Researcher: How does an antibody grip a small helical surface where hydrophobic side chains, exposed backbone and charges of both signs lie side by side? Our target is an XRE-family helix-turn-helix DNA-binding transcriptional regulator from Flavobacteriaceae.

Target: MRMQYNRIKSVLEEKEISQKKLSDLMGVSVVTINYWCNQKSQPSIRTLFEISKILEVTPDQLINNKIG

Starting antibody Fv: VH: QVQLVQSGAEVKKPGASVKVSCKASGYTDDHYQIHWVRQAPGQGLEWIGKIDILDGSTHFNQKFEDRATLTVDRSTSTVYMELSSLRSEDTAVYYCAKSDFSSLDYWGQGTTVTVSS VL: DIQMTQSPSSLSASVGDRVTITCRTSGNIKGLLAWYQQKPGKAPKLLIYNADSLEDAVPSRFSGSGSGTDYTLTISSLQPEDFATYYCQHGFGPLVTFGGGTKVEIK

Co-folded model of the target and the binder:
Amino acid sequence: MRMQYNRIKSVLEEKEISQKKLSDLMGVSVVTINYWCNQKSQPSIRTLFEISKILEVTPDQLINNKIG
Amino acid sequence: QVQLVQSGAEVKKPGASVKVSCKASGYTDDHYQIHWVRQAPGQGLEWIGKIDILDGSTHFNQKFEDRATLTVDRSTSTVYMELSSLRSEDTAVYYCAKSDFSSLDYWGQGTTVTVSS
Amino acid sequence: DIQMTQSPSSLSASVGDRVTITCRTSGNIKGLLAWYQQKPGKAPKLLIYNADSLEDAVPSRFSGSGSGTDYTLTISSLQPEDFATYYCQHGFGPLVTFGGGTKVEIK
């Protein structure tokens, strides 16, 4: 079972930005972006803040703060 | 502890190739990139390119795109940078460095490459 | 590609002085700018990432600021060990670029 810890996929959908586009903007493998979006891995906190700058959201918008 | 250890100094003639290794240790995952940065005597830092450890994909400074090759041997956690058709202007210290994304938080000790006839 | 202009190329200052180094980019890098310190014969050391975030174990007299295309590294009270060359670097997109460097000399 994959807990939804980050909201990267949701924010990408809201902004109409593809995973490939985020990969291009970050210069990071699209496989890594897909792993984050599917909760197979998580970005570091440092990287999460960097993603928030790219997507023009606050870091808390990239975190799922609902438990349970 | 994250550590990057590079191979030793090299002396080459113009026209030859050089292959510098960078062995990584202390990492808990494979979601990182290894960059290569060089510095000619008395000069600034010049980015050569990077390799993504997860899938082996590469990006290069256009200046080096046709002469530089980056590869990874995952069994030994070692990245290699090969630079062909060497010129005297390629004399520099070559560094490997690690990033998760945008900044280079760990650096190797540097490898001096001297190109002279 | 995004061009980086770092200034000044060198400066001299006294211990205790406030030192400011600037980095200007040709395009918006969204705050994805890092600052490095390099001493002779050594690899560069990361000081600041994401424009204003201090790397672990870096003294608090170092600070970064800026957004968009204009970024600044500040040393609030220069110490003898701060004699070094400083570089900015952006990592927005697939390519990486370093600034030309600023050599800080202590009078």
């Amino acid at each position: 079972m994959r807990m939804q810890y980050n909201r990267i996929k949701s924010v990408l959908e809201e902004k109409e930005i593809s995973q490939k586009k985020l990969s291009d903007l970050m210069g990071v493998s699209v496989v890594t972006i897909n792993y984050w979006c599917n909760q197979k891995s998580q970005p570091s906190i440092r990287t999460l803040f960097e993603i928030s700058k790219i997507l023009e959201v606050t870091p808390d918008q990239l975190i799922n703060n609902k438990i349970g | 502890q994250v550590q990057l250890v590079q191979s030793g100094a090299e002396v080459k003639k113009p026209g030859a190739s050089v292959k510098v290794s960078c062995k990584a240790s202390g990492y808990t995952d494979d979601h990182y990139q290894i960059h290569w940065v060089r510095q000619a005597p008395g000069q600034g830092l010049e980015w050569i390119g990077k390799i993504d450890i997860l899938d082996g994909s590469t990006h290069f400074n256009q200046k080096f795109e046709d002469r530089a090759t980056l590869t990874v041997d995952r069994s030994t956690s070692t990245v290699y940078m090969e630079l062909s058709s060497l010129r005297s202007e390629d004399t520099a210290v070559y560094y490997c460095a690690k990033s998760d994304f945008s900044s280079l938080d760990y650096w190797g000790q540097g490898t001096t490459v001297t190109v002279s006839s | 590609d995004i061009q980086m202009t770092q200034s000044p190329s060198s400066l001299s200052a006294s211990v205790g002085d406030r030192v400011t180094i600037t980095c200007r980019t040709s395009g918006n890098i969204k705050g994805l700018l890092a600052w490095y310190q390099q001493k002779p014969g050594k690899a560069p050391k990361l000081l600041i990432y994401n424009a204003d975030s201090l790397e672990d174990a870096v003294p608090s007299r170092f600070s970064g600021s800026g957004s968009g295309t204009d970024y600044t590294l500040t040393i609030s009270s220069l110490q003898p060990e701060d004699f070094a060359t400083y570089y900015c670097q952006h990592g927005f997109g697939p390519l990486v670029t370093f600034g030309g460097g600023t050599k800080v000399e202590i009078k």

Modeller: Every structure and outcome here is computed, not measured. HC and LC mark the binder's heavy and light chains, and numbering runs sequentially along each chain.

Researcher: Would HC F101V be a step backward for this binder?

Modeller: No, the prediction is more like standing still. This CDR-H3 phenylalanine rests against target M26, V28, E50 and I54. Valine trades I54 for T47 and keeps the others, so a smaller hydrophobic group seems adequate. The starting design remains the running best.

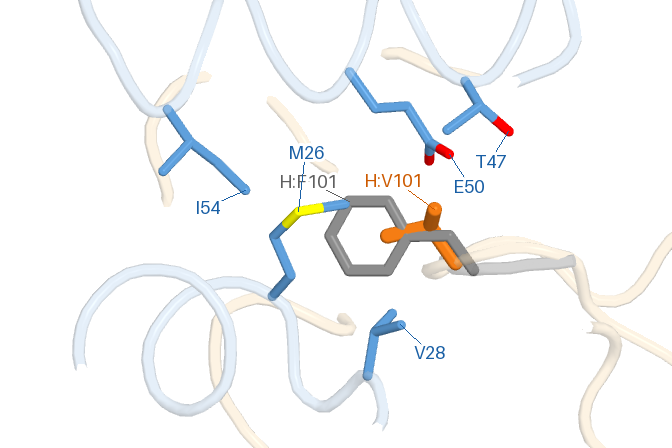
HC F101V near target M26, V28, T47, E50 and I54, with the old side chain gray, the new one orange and target residues blue. Only one of the repeated predictions is pictured each time, with dashes for its possible hydrogen bonds; the description keeps to bonds found in a majority of the models.

Researcher: Before I order HC D55Y, does it hurt binding?

Modeller: Yes, predicted binding suffers. The CDR-H2 aspartate hydrogen-bonds to target S29, whereas tyrosine lies against target V31 and T32, and HC L54 loses touch with V31. The new packing apparently cannot repay those losses, so aspartate stays.

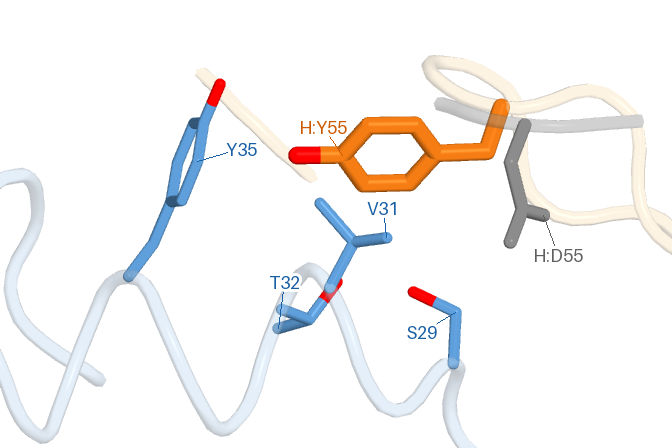
HC D55Y beside target S29, V31, T32 and Y35.

Researcher: Does LC G93F strengthen the binder's hold?

Modeller: No, modelled binding gets much weaker. This CDR-L3 glycine makes a backbone-to-backbone hydrogen bond with target L25. Phenylalanine keeps it and adds packing there, so the contacts don't explain the drop. Glycine stays.

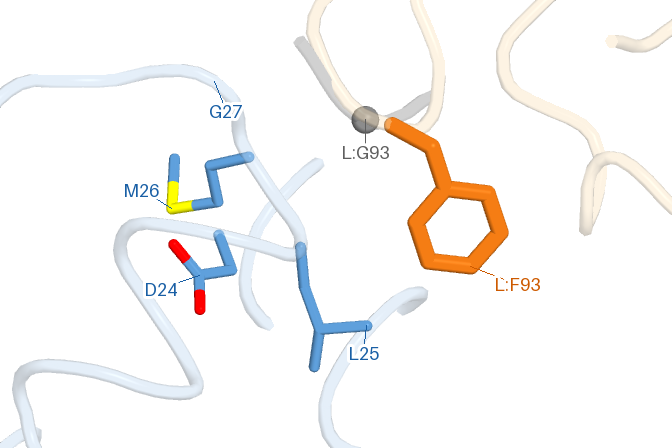
LC G93F beside target D24, L25, M26 and G27.

Researcher: Would HC H31Q set the binder back?

Modeller: No, it is a predicted step forward and joins the running best. In CDR-H1, histidine leans on target Y35 and S41, while glutamine meets T32 and hydrogen-bonds to S41. Its flexible amide probably suits this polar patch better than the ring does.

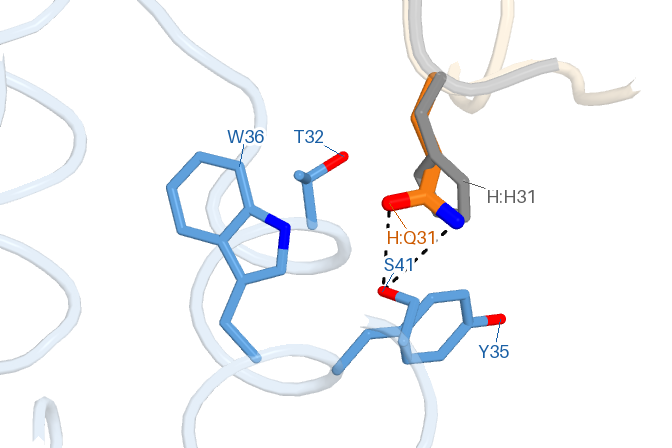
HC H31Q among target T32, Y35, W36 and S41.

Researcher: Before LC F92V goes on the order sheet, does it cost any binding?

Modeller: No, it is computed to be essentially neutral. Either side chain at this CDR-L3 position touches target I54, suggesting that the contact doesn't need an aromatic ring. The running best keeps phenylalanine.

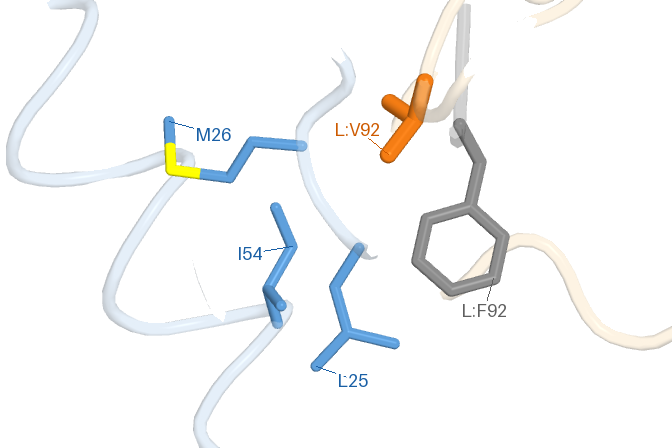
LC F92V near target L25, M26 and I54.

Researcher: Does LC G93L tighten the grip?

Modeller: No, predicted binding weakens, and the replacement is dropped. Leucine preserves glycine's backbone bond to target L25 and nestles against that residue. Elsewhere HC F101 loses target V28, which may mean the extra bulk shifts the fit.

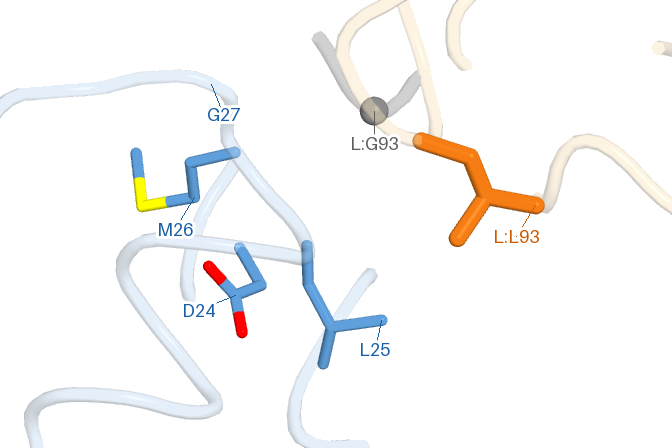
LC G93L beside target D24, L25, M26 and G27.

Researcher: Would LC K30G be a step backward?

Modeller: Yes, modelled binding worsens sharply. The CDR-L1 lysine forms a salt bridge with target E56, while glycine only grazes target K53. Hydrogen bonds appear elsewhere without rescuing the design, so the charge pair looks important. Lysine stays.

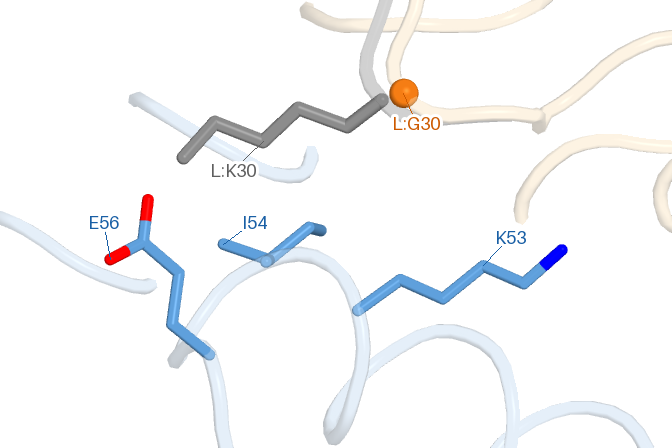
LC K30G near target K53, I54 and E56.

Researcher: If I order HC D55H, should I expect binding to suffer?

Modeller: Yes, it is predicted to suffer. Histidine sits against target S29 and V31 but lacks aspartate's hydrogen bond to S29. As with tyrosine, a ring seems a poor substitute for a small acceptor facing that serine, and aspartate remains.

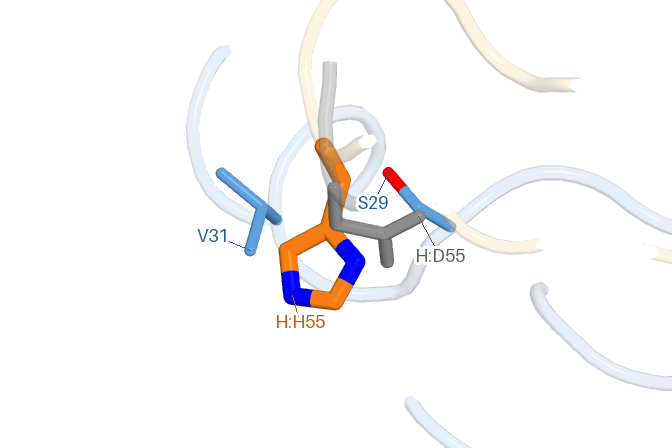
HC D55H beside target S29 and V31.

Researcher: Does LC G31N strengthen the hold on the target?

Modeller: No, computed binding gets weaker. Glycine in CDR-L1 scarcely reaches target K53, and asparagine makes fuller contact with it. That offers no clear reason for the loss. The running best is unchanged.

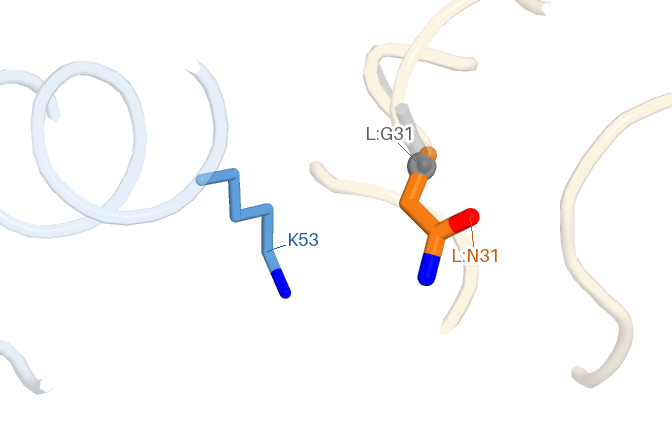
LC G31N beside target K53.

Researcher: Would HC L54T lose ground?

Modeller: No, predicted binding holds about level. This CDR-H2 leucine covers target V31, T32 and Y35, while threonine touches S29 and V31 and hydrogen-bonds to T32. A polar bond plausibly offsets the lost hydrophobic surface. Leucine is retained.

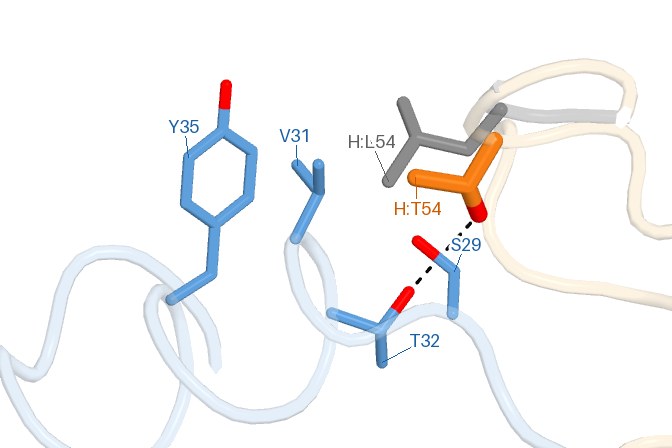
HC L54T near target S29, V31, T32 and Y35.

Researcher: Before I add LC G93I to the order, does it hurt binding?

Modeller: Yes, modelled binding suffers, so glycine stays. The backbone bond to target L25 survives again, with no packing from isoleucine. Since all three bulky replacements do worse, the loop may need glycine's small size or backbone freedom, though the contacts don't establish that.

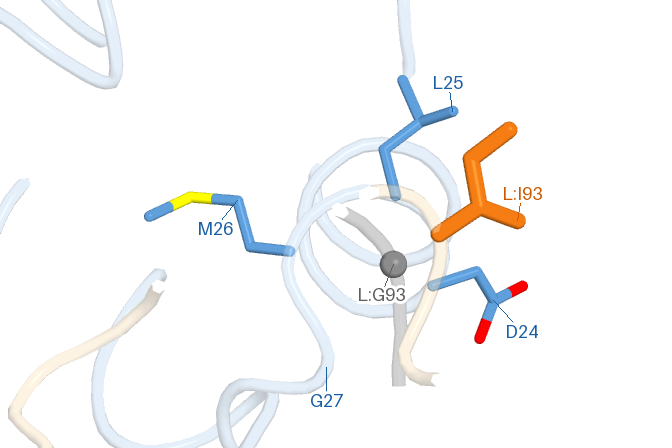
LC G93I beside target D24, L25, M26 and G27.

Researcher: Does HC Q31D make the binder hold on more firmly?

Modeller: No, the expected hold is weaker. Glutamine contacts target T32 and hydrogen-bonds to S41, whereas aspartate merely brushes T32, W36, S41 and Q42. Shorter reach, added charge or the missing amide donor could be responsible. Glutamine carries forward.

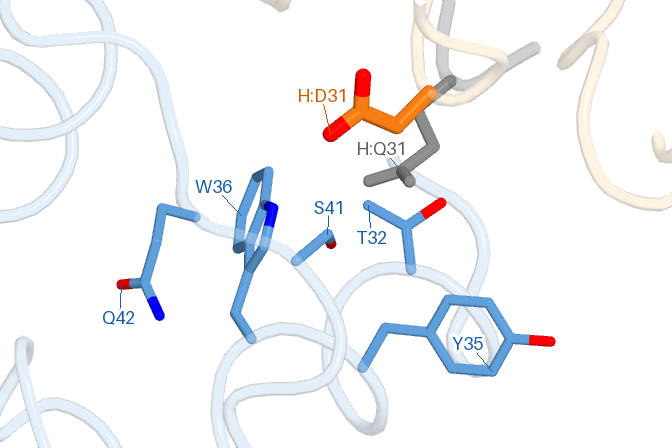
HC Q31D among target T32, Y35, W36, S41 and Q42.

Researcher: Would HC D52E be a setback?

Modeller: No, predicted binding improves, making this the running best. The CDR-H2 aspartate touches target S29 and hydrogen-bonds to its backbone. Glutamate does likewise, but also meets target V28 and bonds to T32, probably thanks to its extra methylene. Contacts also shift around HC F101, so the gain may not be wholly local.

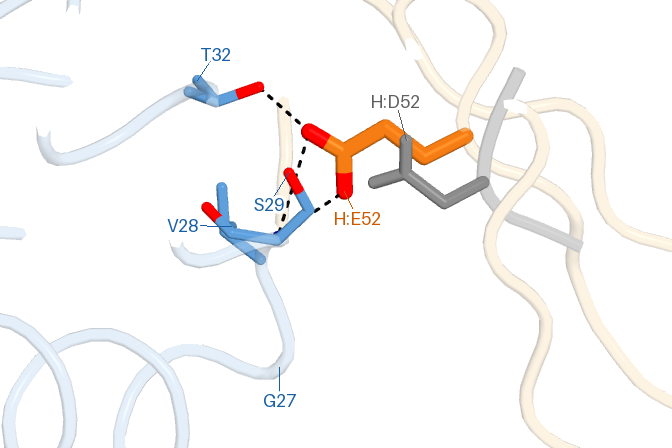
HC D52E near target G27, V28, S29 and T32.

Researcher: Does HC E52Y strengthen binding?

Modeller: No, it becomes far weaker in the prediction. Tyrosine still touches target V28 but forfeits glutamate's hydrogen bonds to S29 and T32, and HC Q33 loses its bond to the target G27 backbone. The ring appears to disrupt a polar network, so glutamate stays.

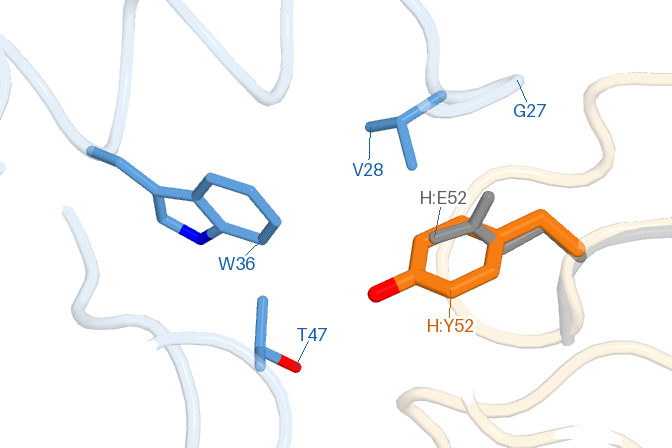
HC E52Y, with the old binder laid onto the new pose, near target G27, V28, W36 and T47.

Researcher: Before I put HC H59W on the order sheet, does it hurt binding?

Modeller: No, it is predicted to help, and it enters the running best. This CDR-H2 histidine has no consistent target contact, while tryptophan lies across target G27, V28 and S29. The larger ring seems to span a gap. CDR-H3 also gains hydrogen bonds to target T47 and E50.

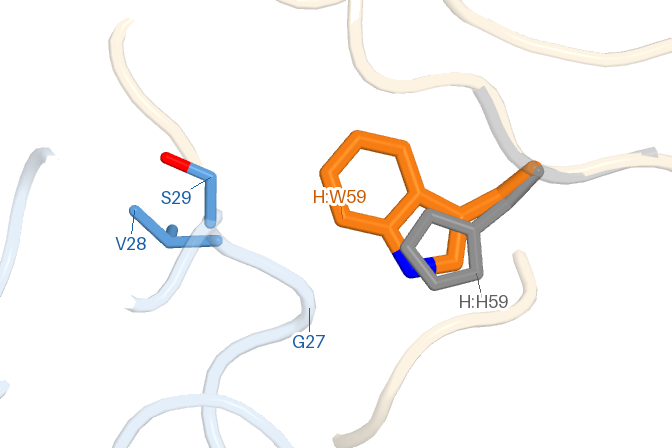
HC H59W beside target G27, V28 and S29.

Researcher: Which design comes out best overall?

Modeller: The one carrying HC H31Q/D52E/H59W. It is predicted to bind far better than the start, and its interface is modelled with confidence.

Final sequence: VH: QVQLVQSGAEVKKPGASVKVSCKASGYTDDQYQIHWVRQAPGQGLEWIGKIEILDGSTWFNQKFEDRATLTVDRSTSTVYMELSSLRSEDTAVYYCAKSDFSSLDYWGQGTTVTVSS VL: DIQMTQSPSSLSASVGDRVTITCRTSGNIKGLLAWYQQKPGKAPKLLIYNADSLEDAVPSRFSGSGSGTDYTLTISSLQPEDFATYYCQHGFGPLVTFGGGTKVEIK

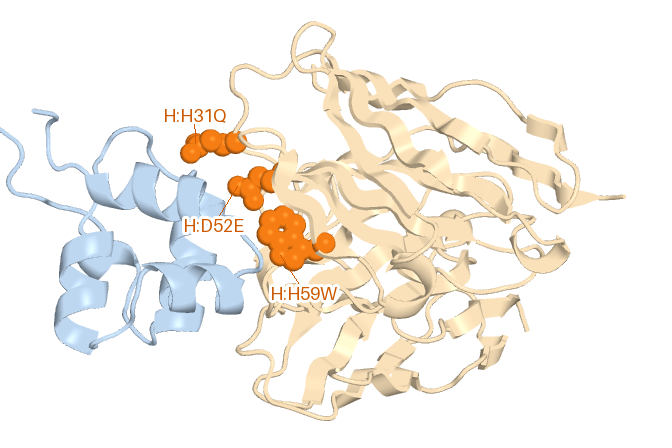
The whole final complex, with the target pale blue, the binder pale orange and the HC H31Q/D52E/H59W side chains as orange spheres.

Researcher: So what does this target want from a binder?

Modeller: Around the target's G27 to S29 loop, the predictions favor hydrogen-bond acceptors with the reach to meet their partners, glutamate at HC 52 and aspartate at HC 55, with a broad tryptophan ring at HC 59. They also favor glutamine's amide at HC 31, facing target S41, and a positive charge at LC 30, opposite target E56.

HC 101 and LC 92 supply hydrophobic contact, where phenylalanine and valine fare similarly. HC Q33 and HC K50 bond to the target G27 backbone, and HC D105 and LC E55 pair with target R46, although no step tests them.

The predictions argue against rings at HC 52 or HC 55, aspartate at HC 31, removing the LC 30 lysine, and enlarging the glycines at LC 31 and LC 93. On this surface, they favor added contact where it preserves the existing hydrogen bonds and leaves those glycines alone.